Interviewer: The target is 3-hydroxyacyl-ACP dehydratase from Spirosoma: MQPFLHQTGFYTIRTCTGDRQQLRATICFNRDHTIYAGHFPDRPITPGVCLYQLVKEIGMLGWQLPLRLLRAGSMKFLRLVPPTDPDIIVSLRADWTDETTVSVAATVQSGEHVAGKFQVVFSTLSYS

The starting design is a 63-residue minibinder: MITLKELKEIFKEYGYKNKEKIMEYILHELRVLMPKVSKESQKRMLKFYLKNYPQLVKPLFDN

Predicted structure:
Amino acid sequence: MQPFLHQTGFYTIRTCTGDRQQLRATICFNRDHTIYAGHFPDRPITPGVCLYQLVKEIGMLGWQLPLRLLRAGSMKFLRLVPPTDPDIIVSLRADWTDETTVSVAATVQSGEHVAGKFQVVFSTLSYS
Amino acid sequence: MITLKELKEIFKEYGYKNKEKIMEYILHELRVLMPKVSKESQKRMLKFYLKNYPQLVKPLFDN
């Protein structure tokens, strides 16, 4: 339940605003992060799983809650995101079905283009 | 192009059970966004993440 990518410097958050129903964050990727060695050494591209994890971590940090994936309704990867792309925007809209369960619709944008779209359900219950 | 069967076998090698929906999302990214990446490069990339970044992978399979 740790924001692993944030803690290892995969991205930095420039702004993060919102409330319990919605979050909007702007971030920058770190092109020197070791994740890019596998994807791909001479043409770094942000992996789709990292776009999903980014969404999850913005939710964790912005709502100050742990999030655990209960159900992946959809994950759509629509364009490649090099780590040098400016203006990365992460947007989450929340529908709380109870105190500890939240349905999230999210996008990751590079400029005006949506690069990833996610419909997922999280639990806020912490397991240790 | 890597097949669903090959993808499942690679994940099983690293101890992950089949989750059809997660496998379909991974295949979609590889096929739609990376059609020029060879099958060998795709396999090498997947094994890199499974070996070095279980923190990204395990939560997708744990619920």
């Amino acid at each position: 339940m740790q924001p692993f990518l944030h803690q290892t410097g995969f991205y930095t958050i420039r702004t993060c605003t919102g409330d319990r129903q919605q979050l909007r964050a702007t971030i920058c990727f770190n092109r020197d992060h070791t994740i890019y060695a596998g994807h791909f050494p001479d043409r770094p591209i942000t992996p789709g799983v990292c776009l999903y994890q980014l969404v999850k971590e913005i939710g964790m940090l912005g709502w100050q809650l742990p999030l655990r994936l209960l159900r992946a309704g959809s994950m759509k990867f629509l364009r490649l995101v090099p780590p040098t792309d400016p203006d990365i925007i992460v947007s989450l809209r929340a529908d709380w079905t109870d105190e500890t369960t939240v349905s999230v619709a999210a996008t990751v944008q590079s400029g005006e283009h949506v690069a990833g779209k996610f419909q997922v359900v999280f639990s806020t219950l912490s397991y240790s | 192009m890597i097949t669903l069967k090959e993808l499942k076998e690679i994940f099983k090698e690293y101890g992950y059970k089949n989750k059809e929906k997660i496998m379909e999302y991974i295949l979609h990214e590889l096929r739609v966004l990376m059609p020029k990446v060879s099958k060998e490069s795709q396999k090498r990339m997947l094994k890199f993440y499974l070996k070095n970044y279980p923190q990204l992978v395990k939560p997708l399979f744990d619920n």

Where do they meet?

Designer: Every structure and outcome here is computed, and none is measured. The binder's second helix lies along the target's strand around A72 to F77. Its third helix covers target I35 to F40, and its fourth meets target F4, L5, Y52 and Q53. Each round alters the best binder so far, the incumbent; "position" always refers to the binder.

Interviewer: We begin with Y to N at position 25, E to I at 29 and F to Y at 48. Y25 hydrogen-bonds to the target backbone from A72 to S74, E29 to that of G48, and F48 rests on target A37 and G38. What consequence does this have for binding?

Designer: Predicted binding becomes much weaker, so the starting design stays. No reliable pose emerges, leaving no contacts to explain the loss.

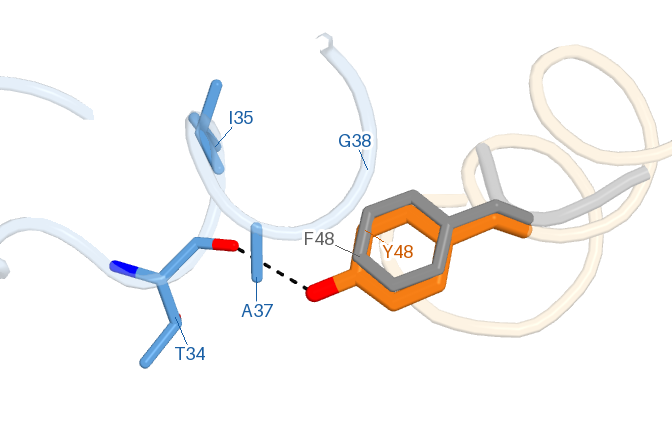
F to Y at position 48 near target I35, A37 and G38, with the old side chain gray, the new orange and target residues blue. Dashes in these pictures mark polar contacts in a single prediction; the text counts only contacts that most of the models share.

Interviewer: Next, H to N at position 28 and M to H at 45. H28 grazes target F77; M45 lies against target H39 and F40. Tell me plainly whether this helps or harms.

Designer: It helps in the prediction, and becomes the incumbent. N28 hydrogen-bonds to target F77's backbone, while H45 keeps methionine's partners. An amide may suit that strand edge, though neither change is tested alone.

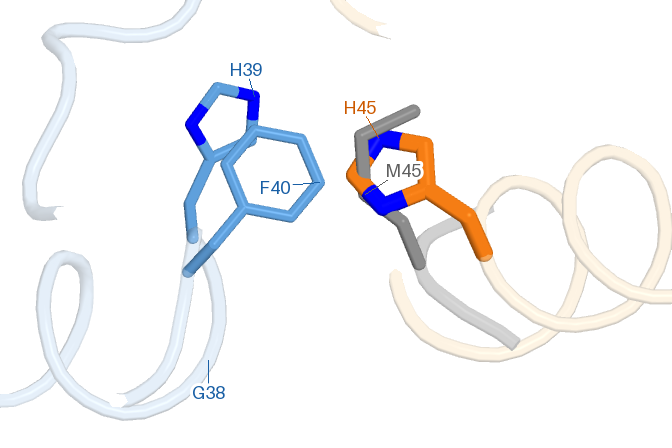
M to H at position 45, beside target G38, H39 and F40.

Interviewer: Take N to R at position 28, replacing that backbone-bonding amide. Does this variant hold on more tightly?

Designer: Seemingly not; its modelled grip loosens greatly, and its placement becomes uncertain. Perhaps long, charged arginine fits poorly beside the strand. N28 stays.

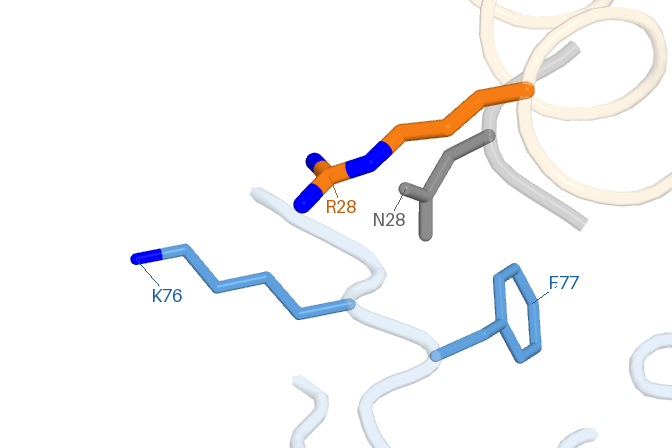
N to R at position 28, beside target K76 and F77.

Interviewer: Now V to H at position 37, H to I at 45 and Y to L at 49. Loop residue V37 has no stable partner, H45 touches target H39 and F40, and Y49 target H39 and P47. Which direction does binding move?

Designer: Upward: predicted binding improves, and all three carry forward. Binder I45 keeps the same partners, while L49 settles on target I35, as does binder F48. Leucine may fit this nonpolar patch more comfortably, but its contribution isn't isolated.

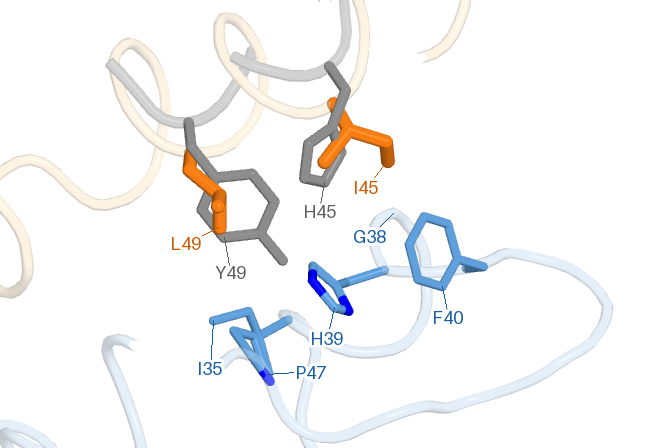
H to I at position 45 and Y to L at 49, near target I35, H39, F40 and P47.

Interviewer: Consider V to A at position 32, L to W at 49 and L to I at 56. V32 brushes target F77 and L80, L49 meets target I35, and L56 sits among target F4, L5, V49, C50 and Q53. True or false: this costs binding.

Designer: True, much predicted binding is lost, and the incumbent stands. W49 reaches more of the target, but I56 loses target C50 and Q53, and A32 has no steady contact. Tryptophan's bulk may disturb neighbouring packing.

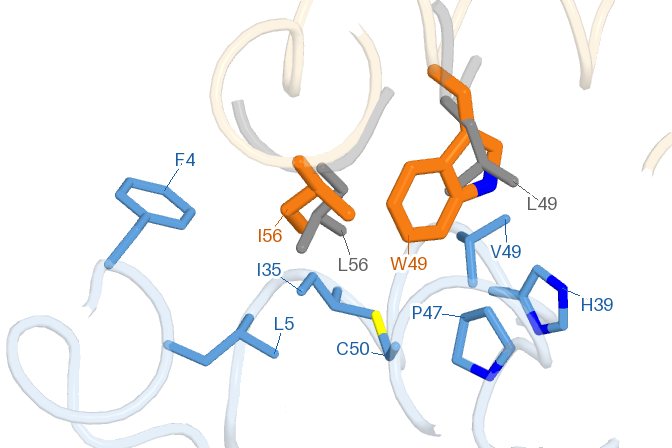
L to I at position 56 and L to W at 49, near target F4, L5, I35 and P47.

Interviewer: What happens to affinity with Y to F at position 25, L to W at 56 and L to M at 60? Y25 bonds to target G73's backbone, L56 occupies that same patch, and L60 touches target Y52.

Designer: Predicted affinity falls sharply, so none is kept. F25 lacks the bonding hydroxyl, W56 trades target V49 and Q53 for F10, H33 and I35, and M60 adds target V49 and M75. The binder's third helix loses contacts, suggesting that extra bulk unseats it.

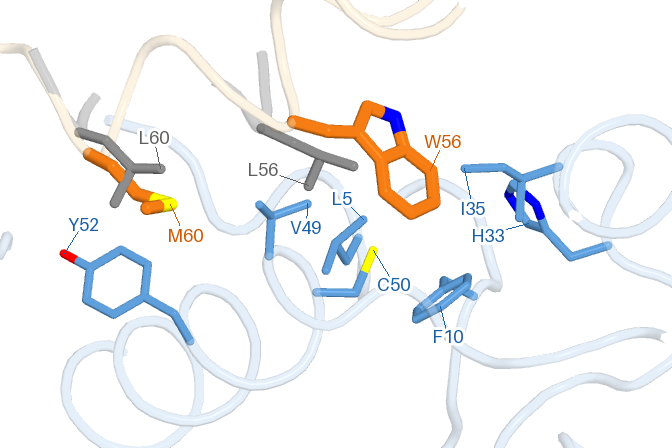
L to W at position 56 and L to M at 60, near target L5, F10, I35 and Y52.

Interviewer: What follows from L to M at position 49, where leucine rests on target I35?

Designer: Predicted binding is essentially unchanged, and leucine stays. Methionine touches target I35 and P47, apparently doing a similar hydrophobic job.

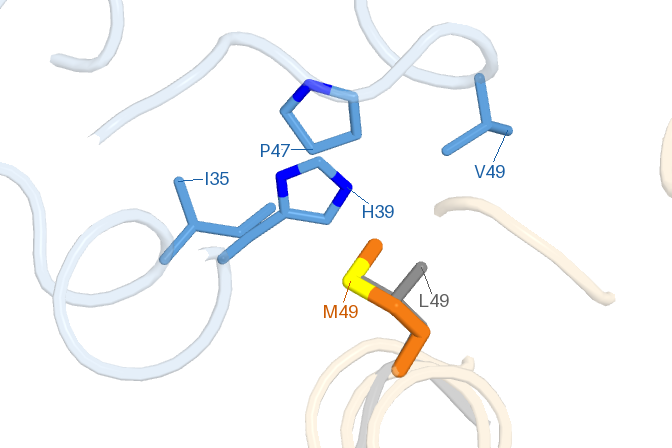
L to M at position 49, near target I35, H39 and P47.

Interviewer: Next, E to A at position 29, L to I at 30 and I to H at 45. E29 bonds to target G48's backbone and touches F77, L30 has no steady partner, and binder I45 meets target H39 and F40. Help or harm?

Designer: It is predicted to help, giving a new incumbent. A29 retains target F77, I30 stays out of contact, and H45 hydrogen-bonds to target H39. That bonding, or removing a partly buried charge, could explain the gain.

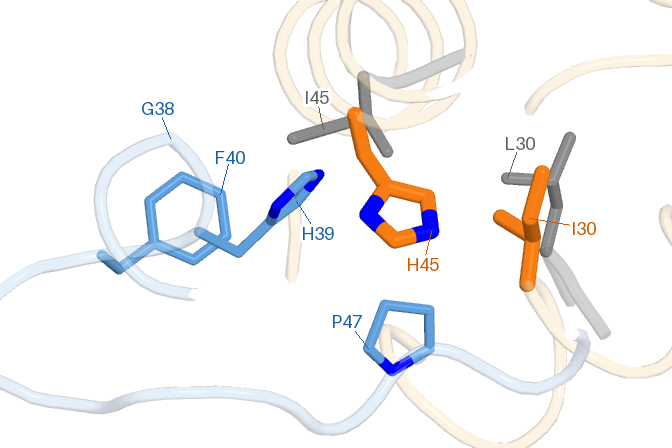
I to H at position 45 and L to I at 30, with target H39, F40 and P47.

Interviewer: Binder L49 now touches target I35, H39 and P47. Does L to A at position 49 tighten the hold?

Designer: Seemingly not; the computed grip is far looser, so leucine remains. Alanine loses those contacts and the binder shifts. A methyl group is probably too short to fill this space.

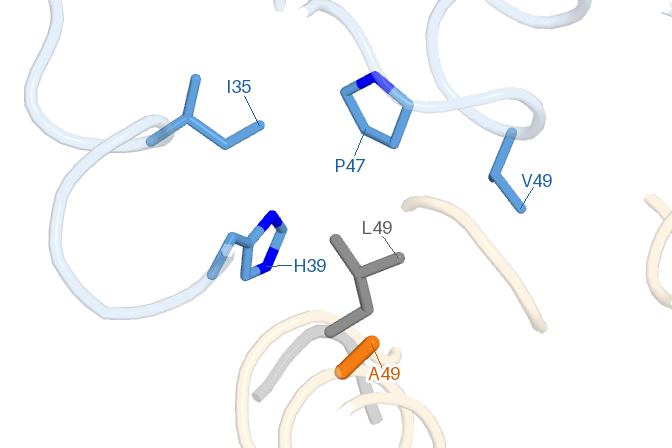
L to A at position 49, near target I35, H39 and P47.

Interviewer: For L to N at position 33, where the second helix touches target P47 and L80, which way does binding go?

Designer: Upward in the prediction, and N33 joins the incumbent. It lies against target H39 and I45, while binder H45 regains target F40. A polar side chain may suit these loops, though no new hydrogen bond explains it.

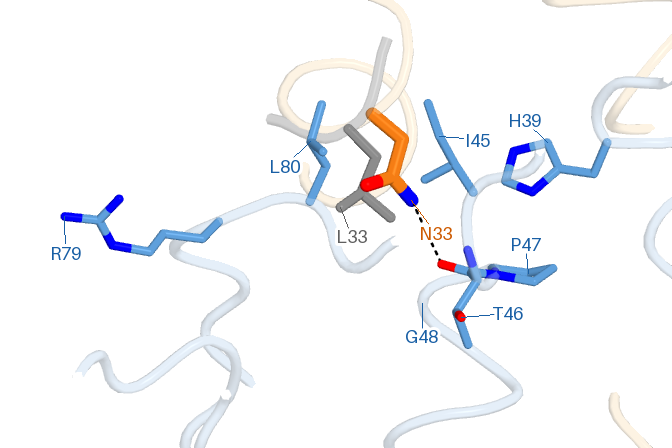
L to N at position 33, near target H39, I45, P47 and L80.

Interviewer: Now I to E at position 22, L to F at 60 and N to D at 63. I22 skims target A72, L60 meets target Y52, and terminal N63 bonds to target L70's backbone. True or false: binding suffers.

Designer: True, the predicted loss is large, and the incumbent stands. F60 adds target L69 and M75, but neither acid holds a contact. Aspartate cannot donate asparagine's side-chain hydrogen bond, which may contribute.

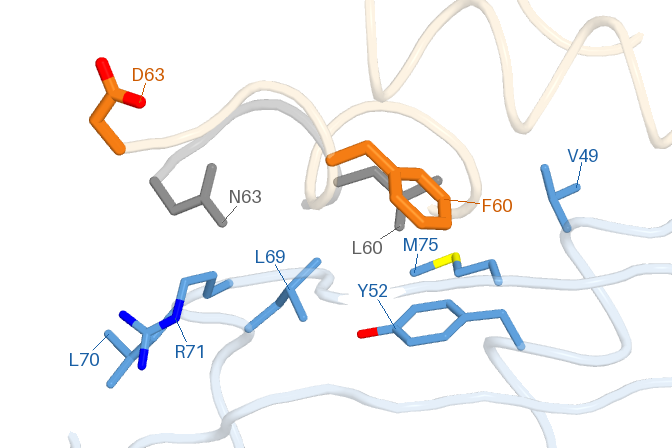
L to F at position 60 and N to D at 63, near target Y52, L69, L70 and M75.

Interviewer: How does affinity respond to Y to E at position 25, N to S at 33 and N to Q at 63? Y25 bonds to the target backbone at A72 and G73, N63 at L70, and N33 touches target H39 and I45.

Designer: Computed affinity falls steeply, so nothing carries forward. Those backbone bonds vanish: E25 only rests on target M75, while S33 and Q63 make glancing contacts. A charge against the strand may be costly, but the changes aren't separated.

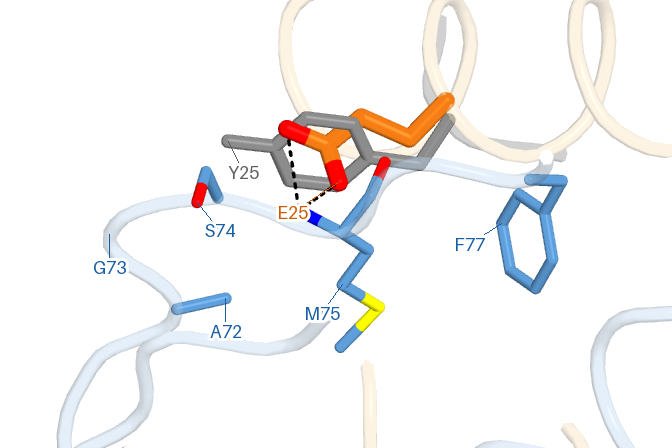
Y to E at position 25, beside target A72 to M75.

Interviewer: And Y to S at position 25 alone, replacing the same tyrosine along target A72 to M75. What is the consequence?

Designer: Little or none for predicted binding, and Y25 stays. Serine hydrogen-bonds to target M75's backbone instead. The ring seems dispensable here, perhaps because another bond to the strand compensates.

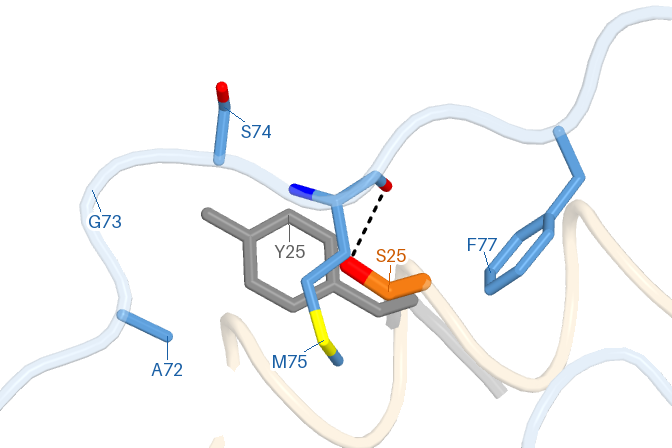
Y to S at position 25, beside target A72 to M75.

Interviewer: Take N to Q at position 28, V to T at 32 and L to M at 56. N28 now only grazes target F77, V32 meets target F77 and R79, and L56 target F4, L5, V49 and Q53. Does that help or harm?

Designer: It harms predicted binding greatly, and is dropped. Q28 and T32 both bond to target F77's backbone, yet M56 loses target F4, V49 and Q53, and binder H45 loses target H39. The new bonds may not repay the lost packing.

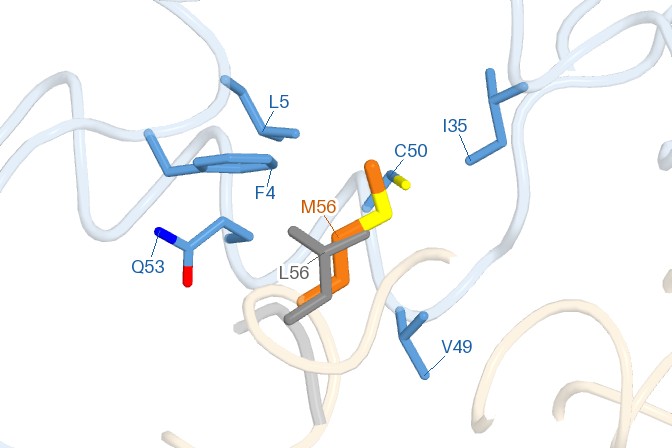
L to M at position 56, among target F4, L5, V49 and Q53.

Interviewer: Next, N to F at position 33, H to S at 45 and N to G at 63. Their respective target partners are H39 and I45, H39 and F40, and L70. Is the hold tighter?

Designer: Seemingly not; the modelled grip stays similar, and the incumbent remains. F33 spreads across target residues including L51, F77 and L80, S45 bonds to target H39, and G63 loses the backbone bond. Gains and losses may cancel.

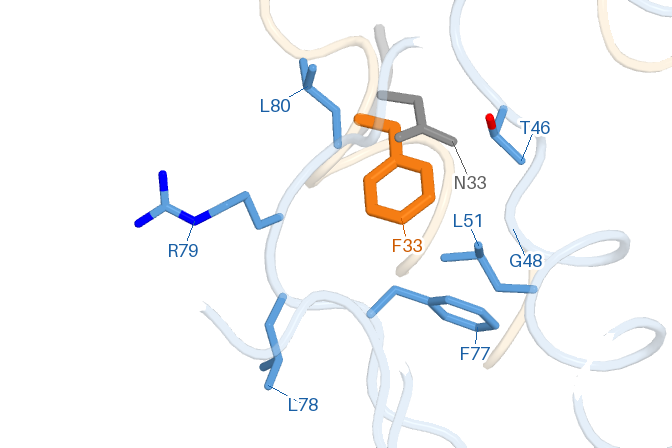
N to F at position 33, near target G48, L51, F77 and L80.

Interviewer: P to M at position 59 replaces a fourth-helix proline that brushes target K56 and L69. In which direction does binding go?

Designer: Downward: predicted binding deteriorates severely, so proline stays. Methionine makes only faint contacts, while distant binder Y25 swaps its bonds to target A72 and G73 for G48. Proline may help set the binder's shape; its own contacts don't explain the loss.

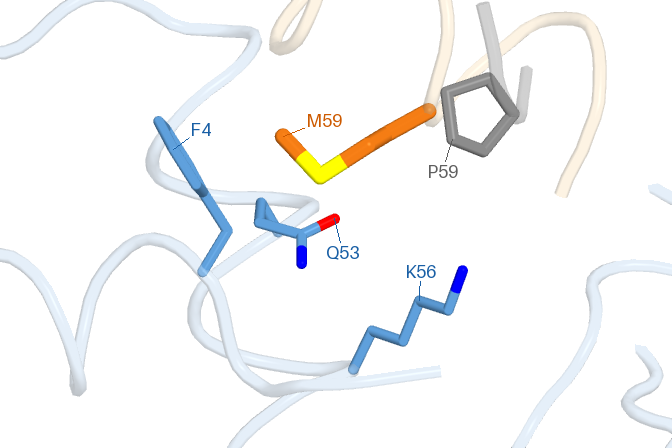
P to M at position 59, near target F4, Q53 and K56.

Interviewer: Consider I to L at position 26 and F to A at 48. I26 skims target V49; F48 covers target I35 and G38. True or false: this costs binding.

Designer: False; predicted binding is about the same, and the incumbent stays. Neither replacement makes steady contact, and binder L49 moves onto target V49. The ring's contacts therefore look peripheral.

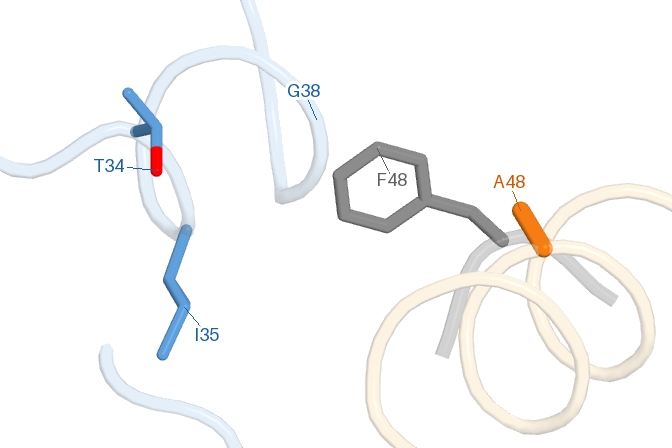
F to A at position 48, near target T34, I35 and G38.

Interviewer: What happens to affinity with V to D at position 32 and H to V at 37? V32 lies on target F77 and R79, and H37 just reaches target F40.

Designer: Expected affinity falls heavily, and both are dropped. V37 rests on target F40, but D32 keeps only target F77, and binder N33 leaves target H39 and I45. Shielding a carboxylate from water without a salt bridge is a plausible cost.

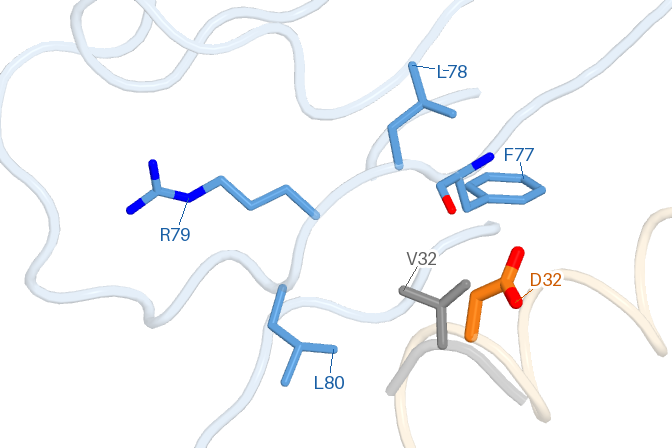
V to D at position 32, beside target F77 to L80.

Interviewer: Which design comes out best?

Designer: The incumbent from round ten, predicted to bind far better than the start: MITLKELKEIFKEYGYKNKEKIMEYILNAIRVNMPKHSKESQKRHLKFLLKNYPQLVKPLFDN

It carries N28, A29, I30, N33, H37, H45 and L49, and its interface is modelled with confidence.

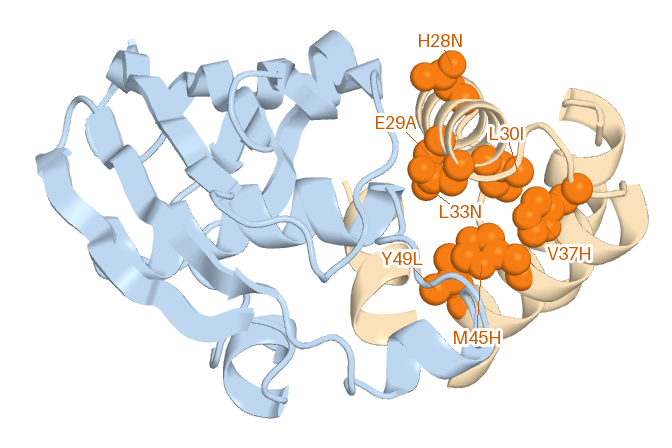
The final complex, with the target pale blue, the binder pale orange and side chains that differ from the start as orange spheres.

Interviewer: So what does this target want from a binder?

Designer: The predictions favor medium-sized hydrophobic side chains at the centre: leucine or methionine at position 49 against target I35 and P47, and probably leucine at 56 against target F4, L5 and V49, though 56 never changes alone. Binder L60 covers target Y52, and binder Y53, never varied, bonds to target T34 and I35.

Along the target's strands, they favor uncharged hydrogen-bonding groups: tyrosine or serine at position 25 and asparagine at 28 and perhaps 63, with small, nonpolar A29 and V32 against target F77. Near target H39, asparagine beats leucine at position 33 and histidine suits 45, though both tolerate alternatives in combination. Position 48 seems not to need its ring.

They disfavor arginine at position 28, alanine at 49 and methionine in place of proline at 59. With less certainty, since the changes come in groups, they also disfavor tryptophan at 49 or 56 and acids facing the strands. Extra contacts alone do not ensure better predicted binding.